The surface covered by the binder was a mixed one on P-type conjugative transfer protein TrbG, from Alphaproteobacteria, or on what may be a single domain of it. One part was an exposed strand carrying two arginines, which offered both its backbone and its positive charge. Beside it lay a greasy patch formed by a leucine, a proline and a phenylalanine, and a short helix with a glutamate bordered the site. The binder was a minibinder of 83 residues that met this surface with one strand, one helix and a few flanking positions. Every structure and every verdict below was a structure prediction model's opinion of the interface; nothing was measured at the bench.

The target sequence was: VHPAPEVADPAARVTQANLAARIQPTRAGFINAVQVYPYSPGALYQVYTSPGEITDIMLQQGEKLVGTGPVAAGDTVRWIIGDTESGAGATKRIHILVKPTRPDLTTNLIVNTDRRTYLAELRSTPATYMASVSWDYPEDDLIALHRQDDAADDVAPVDAGLDLNALNFRYAIQPVKGGVPPWLPGRAFDDGHKVYIAFPSGIGQGELPPLFVLGADGGPELVNYRVRQNWMIVDRLFAAAELRLGDKHSEQRVRIVRTDGRRT

The starting binder, which served as the first reference, was: MKPEFLFQLKANEIQQIAEGDKWIEYAIKIPPSEVEEISKKVKEALKYVKERNGSDVLELRVRVKYMDDDDAIFLIIKVKKED

Predicted structure:
Amino acid sequence: VHPAPEVADPAARVTQANLAARIQPTRAGFINAVQVYPYSPGALYQVYTSPGEITDIMLQQGEKLVGTGPVAAGDTVRWIIGDTESGAGATKRIHILVKPTRPDLTTNLIVNTDRRTYLAELRSTPATYMASVSWDYPEDDLIALHRQDDAADDVAPVDAGLDLNALNFRYAIQPVKGGVPPWLPGRAFDDGHKVYIAFPSGIGQGELPPLFVLGADGGPELVNYRVRQNWMIVDRLFAAAELRLGDKHSEQRVRIVRTDGRRT
Amino acid sequence: MKPEFLFQLKANEIQQIAEGDKWIEYAIKIPPSEVEEISKKVKEALKYVKERNGSDVLELRVRVKYMDDDDAIFLIIKVKKED
């Protein structure tokens, strides 16, 4: 892979970096009215709002706002921003409530907590708004997974210390045969070296399908991977892969496709 | 475990290949010609290991390996020892 030439204009470089970091809501990311984003440091989460409506931005359970001015917005005149709490004790959760004063506004929002920093871009539209935004926290799961590794890998790994700043979440997960299986992964992402595929918690390991990378001709190729708990970790990047489970008469297939247009 | 040992395994026979204080590791050698049956073999191998040990599988590795123009697919399963 050849790196793209660096854009000469520093301002254009910033624009391209921000464009690449933006994370849009997706149909698969909605649970009822809640858009659930995967948390990644440096991601710019898009939050759509509308006048007359409140958008509820929910932090992690037990997460606390810290410091002076933990919630900061670039435009506090045209955006009404507050916070509140739900639950108590161990179930306590912070909500950032956001409302624009008119459509066609944009600003940024920075939220600092005892655990992380959230970066969001607030957008107002005439009618379309997100009722609620929350996150799941794959970083916490991956750190715990790596800490539980107690055996030397007899394959000499490329040092793949988890680089949380390099995560790429632009993957689509598509059932392609046999309907929507109960093991359908919730998300897929890579760290520039390996692809991580998260399966629903509670699925038995015997129900996890093998993974095949699809070549340029569409032919499947078995590749090196490992499964720990509900995670599949593929030892190389791919443009498209397919999970296949079952026999010839009842096979289920789910395709995982990288959606940023790059091949590895 | 050295790649030579793995290639000496009889095809489709699951065998304990390593043991630590808290875990046991099994391997099964799968001929590449049987790759279309891999999902069935994975399911059967995981079931066998879980039933034999009565405990959680810690990790499944799928490895394609080559030796002296020979190739094979290995399922390597690590399971937690029970008290």

In the starting model, the third strand of the binder ran alongside target residues Tyr225 to Arg228. Binder Leu60 and Val62 paired with that strand through their backbones, and binder Glu59 formed salt bridges with target Arg226 and Arg228. Binder Val35, Val62, Val64 and Ile73 gathered around target Leu222, while Ile38, Ser39 and Leu46 of the second helix lay over target Pro210, Phe212 and Gly206.

The first candidate combined Glu59Asp with Val64Phe. Glu59 held the two target arginines, and Val64 packed against target Leu222 while its backbone hydrogen-bonded to Asn224. The Glu59Asp/Val64Phe variant showed strongly reduced predicted binding to the target, and the reference was kept. The model gave no trustworthy placement for either new residue. The shorter acid may have reached the arginines less well, and the larger ring may have fitted poorly, but the pair could not be separated.

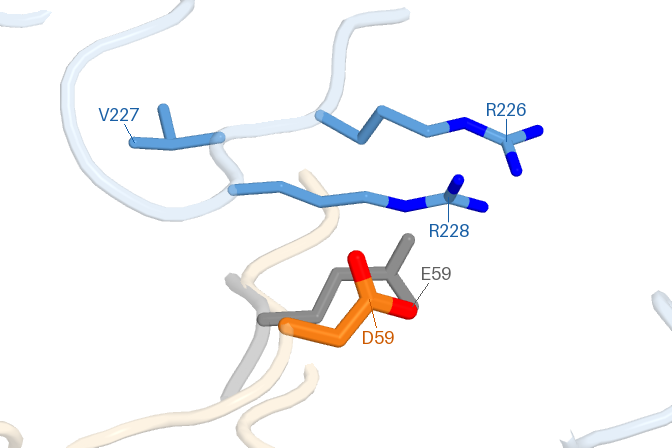
Glu59Asp near target Arg226, Val227 and Arg228, with the old side chain in gray, the new one in orange and the target in blue. Throughout, dashed lines are the polar contacts of just the one model drawn; the text follows the consensus of the predictions, so the two can differ.

The second candidate carried Ser39Arg alone. Ser39 sat on the second helix, its small side chain against target Pro210. By the model's reckoning, this variant was a weaker binder than the reference, which therefore stood. No new contacts could be read with confidence. A long, charged side chain was probably a poor replacement for a small one beside a proline.

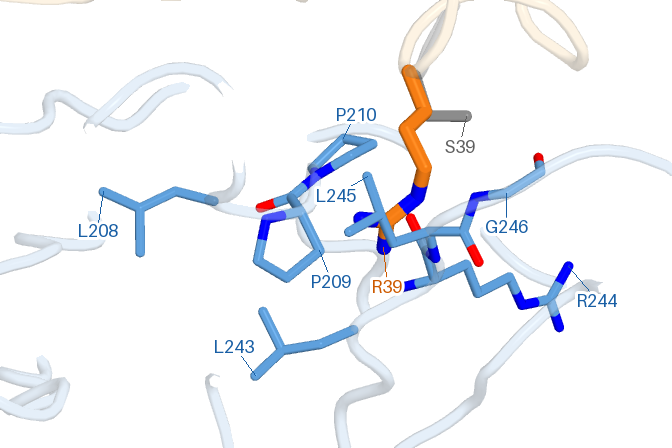
Ser39Arg beside target Pro210, Leu245 and neighboring loop residues.

Ser39Asp and Arg61Lys were then tried together. Ser39 again lay on target Pro210, whereas Arg61, on the third strand, came only marginally near target Asp153, Tyr225 and Arg226. Predicted affinity for the target following the two changes, with the reference as the yardstick, decreased greatly, and neither was retained. The interface was not modelled reliably. Arg61Lys preserved a positive charge near target Arg226, so Ser39Asp may have mattered more, though nothing isolated it.

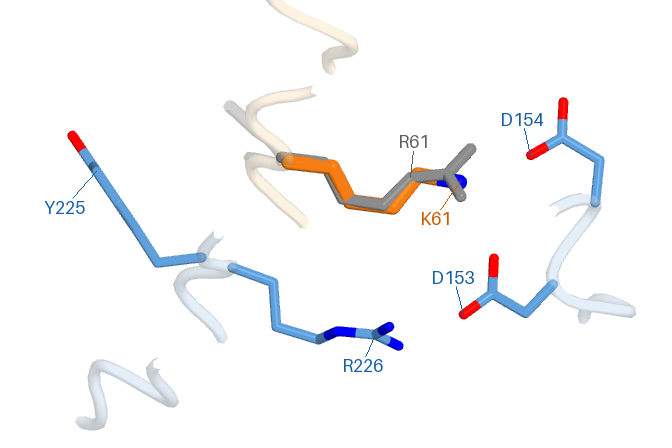
Arg61Lys near target Asp153, Asp154, Tyr225 and Arg226.

Ser39Leu tested a greasy side chain at the same helical position, where serine touched target Pro210. The Ser39Leu variant showed far poorer predicted binding to the target, and the reference was unchanged. Again the new contacts were too uncertain to interpret. Since leucine should have suited a proline chemically, its extra bulk was the likelier problem.

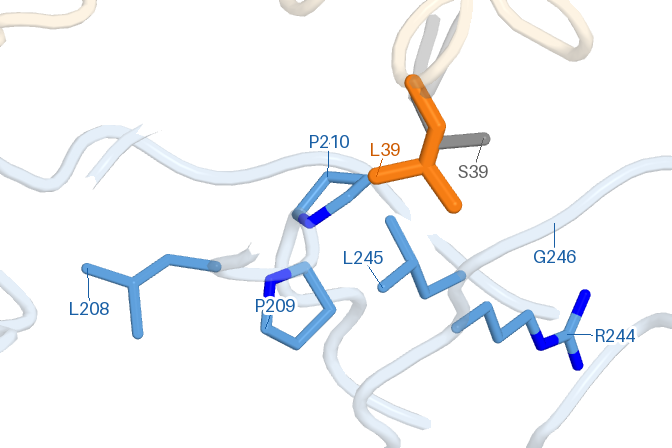
Ser39Leu beside target Leu208, Pro209, Pro210 and Leu245.

The next change was Arg63Phe. Arg63, on the third strand, packed on target Asn224 and formed a salt bridge with target Asp235, although it also lay close to the like-charged Arg226. By the model's reckoning, the variant was a weaker binder than the reference, and the arginine stayed. No dependable contacts were predicted for the phenylalanine. An aromatic ring could not have replaced the salt bridge to Asp235, which may account for the loss.

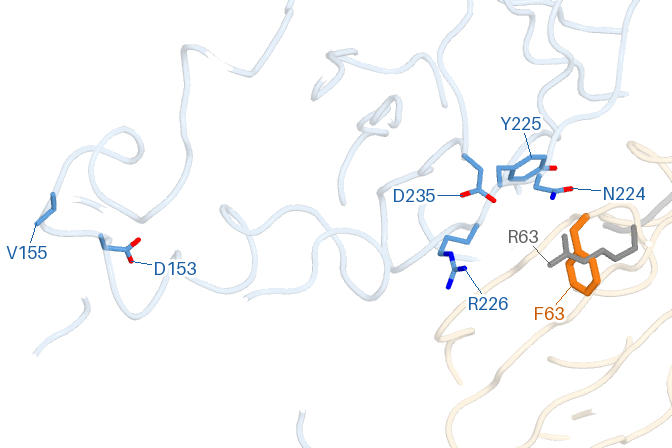
Arg63Phe near target Asn224, Arg226 and Asp235.

Leu58Met and Glu59Ala were introduced as a pair. Leu58 only grazed target Val227 and Arg228, while its neighbor Glu59 carried the salt bridges to Arg226 and Arg228. Affinity for the target was predicted to fall sharply relative to the reference, which was retained. The resulting pose was not credible enough to read. Alanine has no charge to offer the two arginines, a plausible cause, although the methionine was not tested separately.

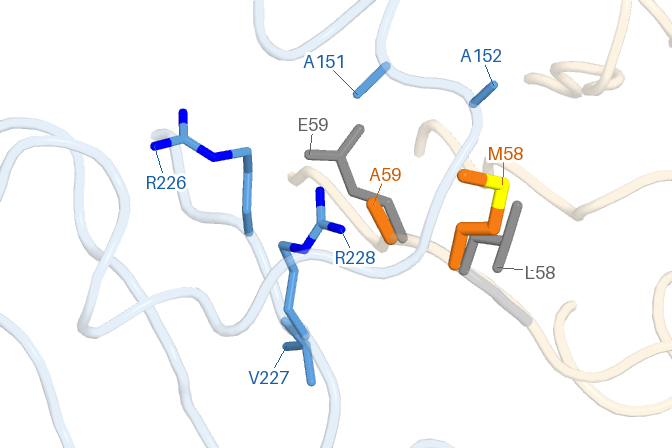
Leu58Met and Glu59Ala near target Arg226, Val227 and Arg228.

Ile73Trp altered the fourth strand of the binder, where isoleucine packed against target Leu222. The Ile73Trp variant showed greatly reduced predicted binding to the target and was not carried forward. The tryptophan could not be placed with confidence. Its much larger ring system may simply have been too big for a site filled by isoleucine.

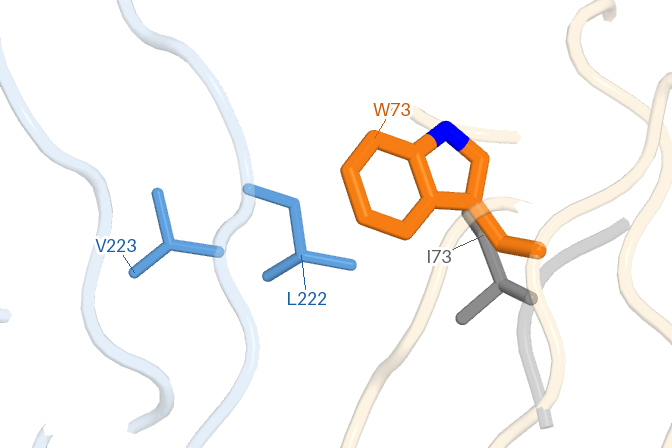
Ile73Trp beside target Leu222 and Val223.

Leu58Lys returned to the position that made only slight contact with target Val227 and Arg228. By the model's reckoning, this variant was a far weaker binder than the reference, so leucine remained. No reliable pose emerged. The sparse original contacts did not explain so large a drop, though a new positive charge near the target's arginines may have contributed.

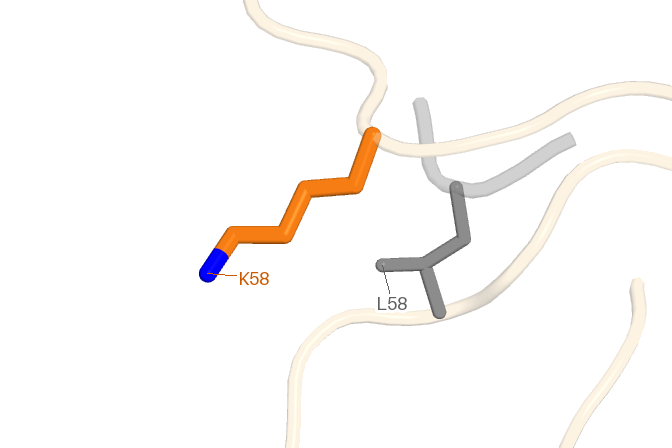
Leu58Lys on the third strand of the binder, with no target residue close enough to be drawn.

Val35Trp and Leu60Glu were combined in another candidate. Val35 packed on target Leu222 from a loop; Leu60 packed on target Val227 and shared backbone hydrogen bonds with it. Predicted affinity following the two changes, against the reference, decreased severely, and both were dropped. The model was unsure of the new interface. Glutamate placed a charge against a valine, and tryptophan added considerable bulk, but their separate costs remained unknown.

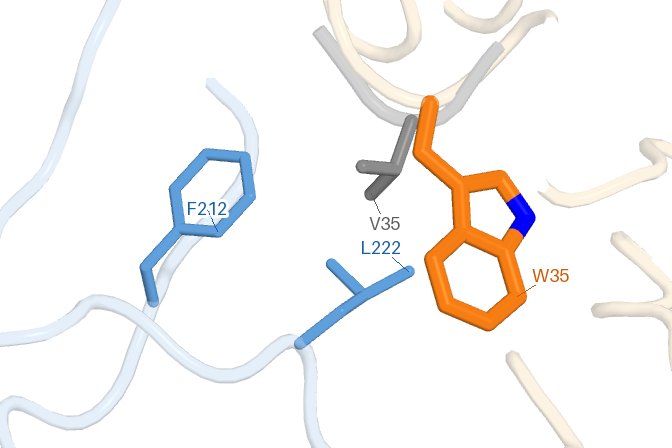
Val35Trp near target Phe212 and Leu222.

Glu36Met and Arg61Gln formed the following pair. Glu36 had no steady contact with the target, and Arg61 lay loosely near target Asp153, Tyr225 and Arg226. The Glu36Met/Arg61Gln variant showed greatly improved predicted binding to the target, and both changes passed into a new reference. Gln61 now packed on target Arg226, Met36 came only marginally near target Arg244, and binder Ile38 gained packing on target Leu222. Removing a positive charge beside Arg226 probably helped, but the two changes were never separated.

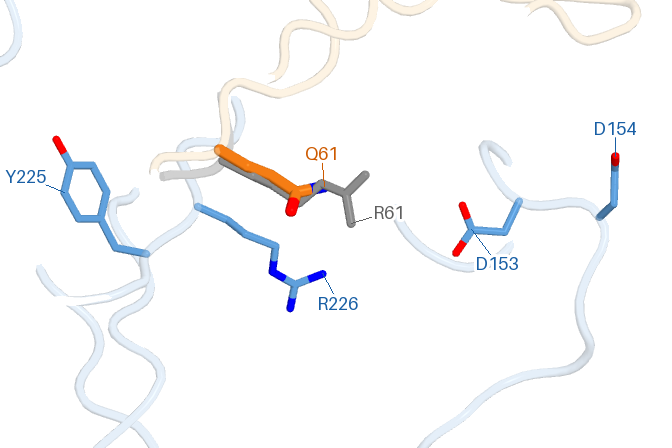
Arg61Gln near target Asp153, Asp154, Tyr225 and Arg226.

On this new reference, Lys43Trp was joined with Tyr66Lys. Lys43, on the second helix, formed a salt bridge with target Glu207; Tyr66 had no steady contact. By the model's reckoning, the variant was about as good a binder as the reference, which was kept. Trp43 packed on target Gly206 instead, Lys66 remained without steady contact, and a salt bridge between binder Lys78 and target Asp153 disappeared. New packing may have offset the lost charge pairing.

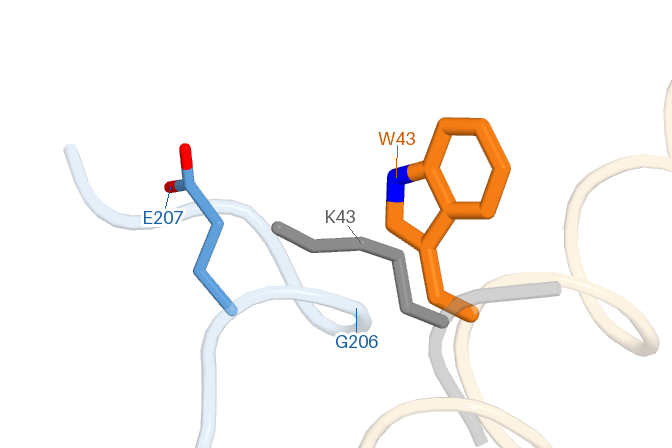
Lys43Trp beside target Gly206 and Glu207.

Leu46Arg and Val62Leu came next. Leu46 packed on target Gln205 and Gly206 from the second helix, while Val62 packed on target Leu222 and Tyr225 and paired with the latter through its backbone. Predicted affinity for the target, relative to the reference, decreased, and neither change was kept. Leu62 preserved all the contacts of Val62, whereas Arg46 only brushed Gln205, Gly206 and Leu208. The salt bridge from Lys78 to Asp153 was also lost. The weakened helix packing pointed toward Leu46Arg, without proving it.

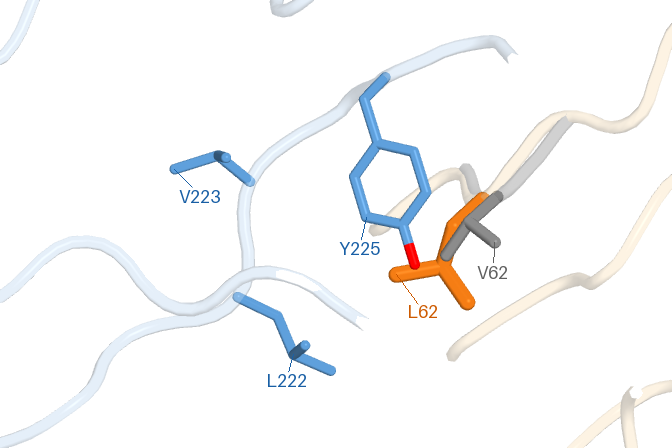
Val62Leu near target Leu222, Val223 and Tyr225.

Leu60Tyr was made alone, at the strand position where leucine packed on target Val227 and paired with its backbone. The Leu60Tyr variant showed improved predicted binding to the target and became the reference. Tyr60 kept the packing and backbone pairing with Val227 and added contact with target Gln205. The larger aromatic side chain probably covered more of the surface without disturbing the strand.

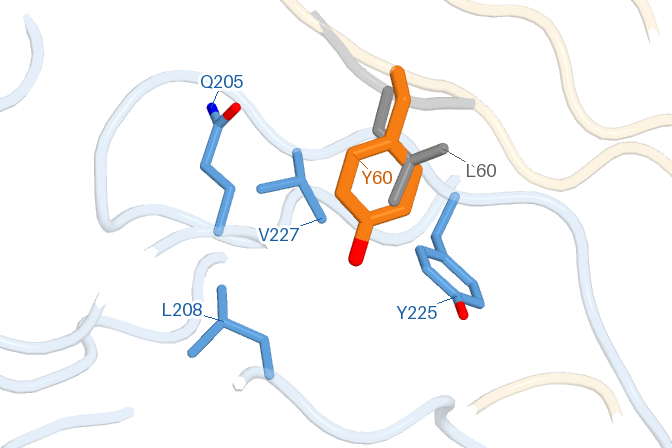
Leu60Tyr near target Gln205, Leu208, Tyr225 and Val227.

Lys78Ala shortened a fourth-strand side chain that, in this reference, only skimmed target Ala151 and Ala152. By the model's reckoning, the variant was a much weaker binder than the reference, and lysine was retained. No confident interface was returned. Such light contacts did not account for the size of the drop; the loss of a positive charge near target Asp153 was one possibility.

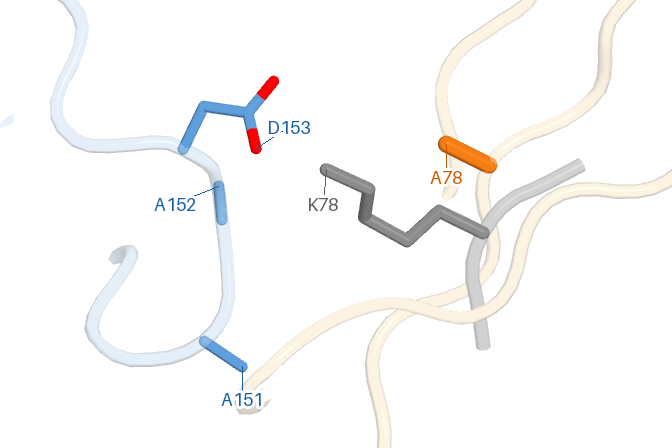
Lys78Ala near target Ala151, Ala152 and Asp153.

Ile38Trp enlarged a helix residue that packed on both target Pro210 and Leu222. Affinity for the target following this change was predicted to decrease against the reference, and isoleucine stayed. Trp38 held Pro210 but lost Leu222, and the whole pose shifted. Binder Val64 gained packing on target Val223, and the Tyr66 side chain hydrogen-bonded to the backbone of Leu222. These gains evidently did not compensate, perhaps because the bulky ring displaced the helix.

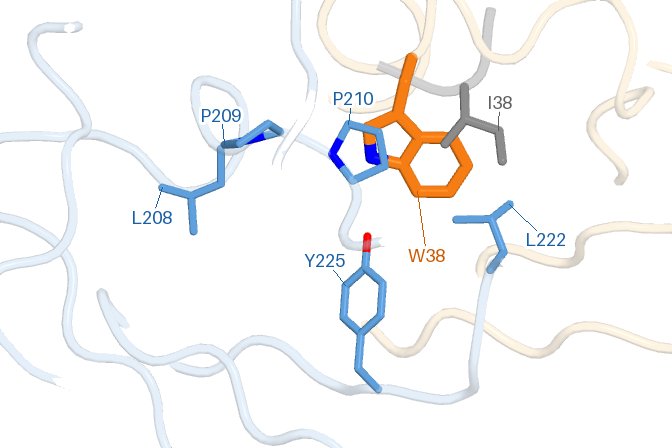
Ile38Trp near target Leu208, Pro210 and Leu222.

Val57Asp placed an acid in the loop leading into the third strand, where valine made faint contact with target Gln205. The Val57Asp variant showed severely reduced predicted binding to the target, and the reference remained in place. The model could not settle the new pose. The slight original contact explained little, although exchanging a greasy side chain for a charged one may have been unfavorable here.

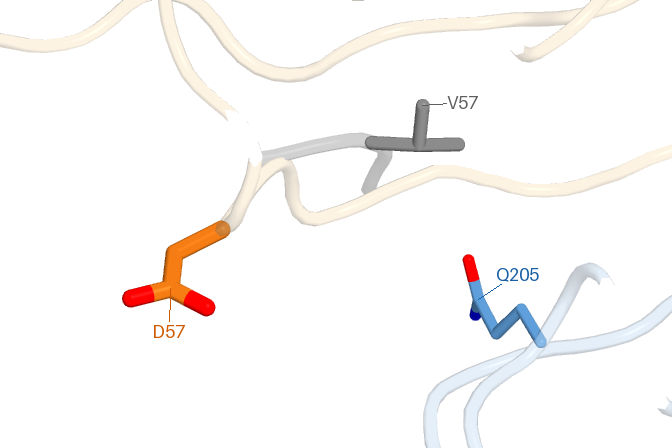
Val57Asp near target Gln205.

Val35Phe and Ser39Lys were tested together. Val35 packed on target Phe212 and Leu222, and Ser39 lightly touched target Pro210, Leu245 and Gly246. By the model's reckoning, the variant was a far weaker binder than the reference, and both changes were discarded. Phe35 kept its two contacts, and Lys39 gained packing on Leu245 and Glu207 with a salt bridge to the latter. However, binder Ile38 and Val62 both lost target Leu222, so the added bulk may have cost more than the new charge pair returned.

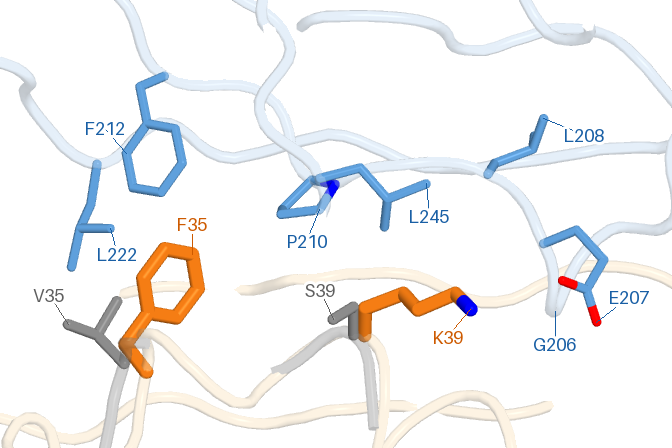
Val35Phe and Ser39Lys near target Glu207, Phe212, Leu222 and Leu245.

The best design overall was therefore the reference carrying Glu36Met, Leu60Tyr and Arg61Gln, which was predicted to bind far better than the starting binder.

The final binder sequence was: MKPEFLFQLKANEIQQIAEGDKWIEYAIKIPPSEVMEISKKVKEALKYVKERNGSDVLEYQVRVKYMDDDDAIFLIIKVKKED

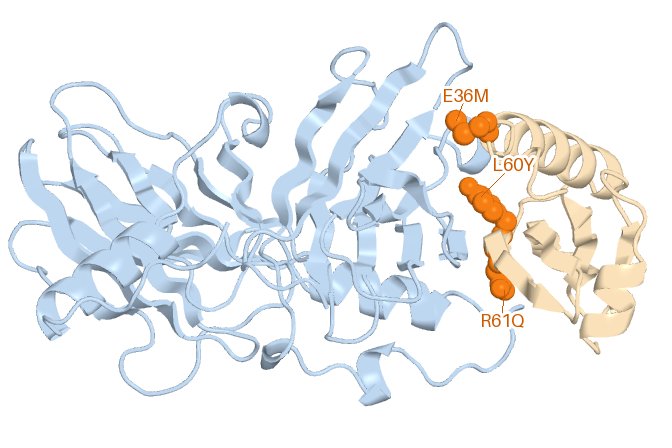
The complete final complex, with the target in pale blue, the binder in pale orange and the side chains changed from the start as orange spheres.

Taken together, the predictions favored a binder whose third strand paired with target Tyr225 to Val227. At position 60 they favored a broad aromatic side chain, the one gain seen in isolation. Position 59 appeared to need a glutamate for target Arg226 and Arg228, though both replacements came with other changes. At position 61, a neutral glutamine accompanied a large gain and a lysine a large loss, each within a pair. Arg63 and Leu58 were best left alone.

Around target Leu222, Pro210 and Phe212, the predictions favored compact, greasy side chains. Tryptophan at 38 or 73 was costly by itself, and larger rings at 35 appeared only in losing pairs. Position 39 called for something small: arginine and leucine each failed alone, and aspartate and lysine failed in company. Leucine at 46 seemed preferable to arginine, again with the doubt of a paired test. Val57 and Lys78 also deserved to be kept, although their contacts did not show why. Position 43 was more forgiving, since exchanging its salt bridge for packing, alongside a change at 66, left the prediction about level. Above all, the predictions advised against extra bulk in the greasy patch and against extra positive charge beside the target's arginines.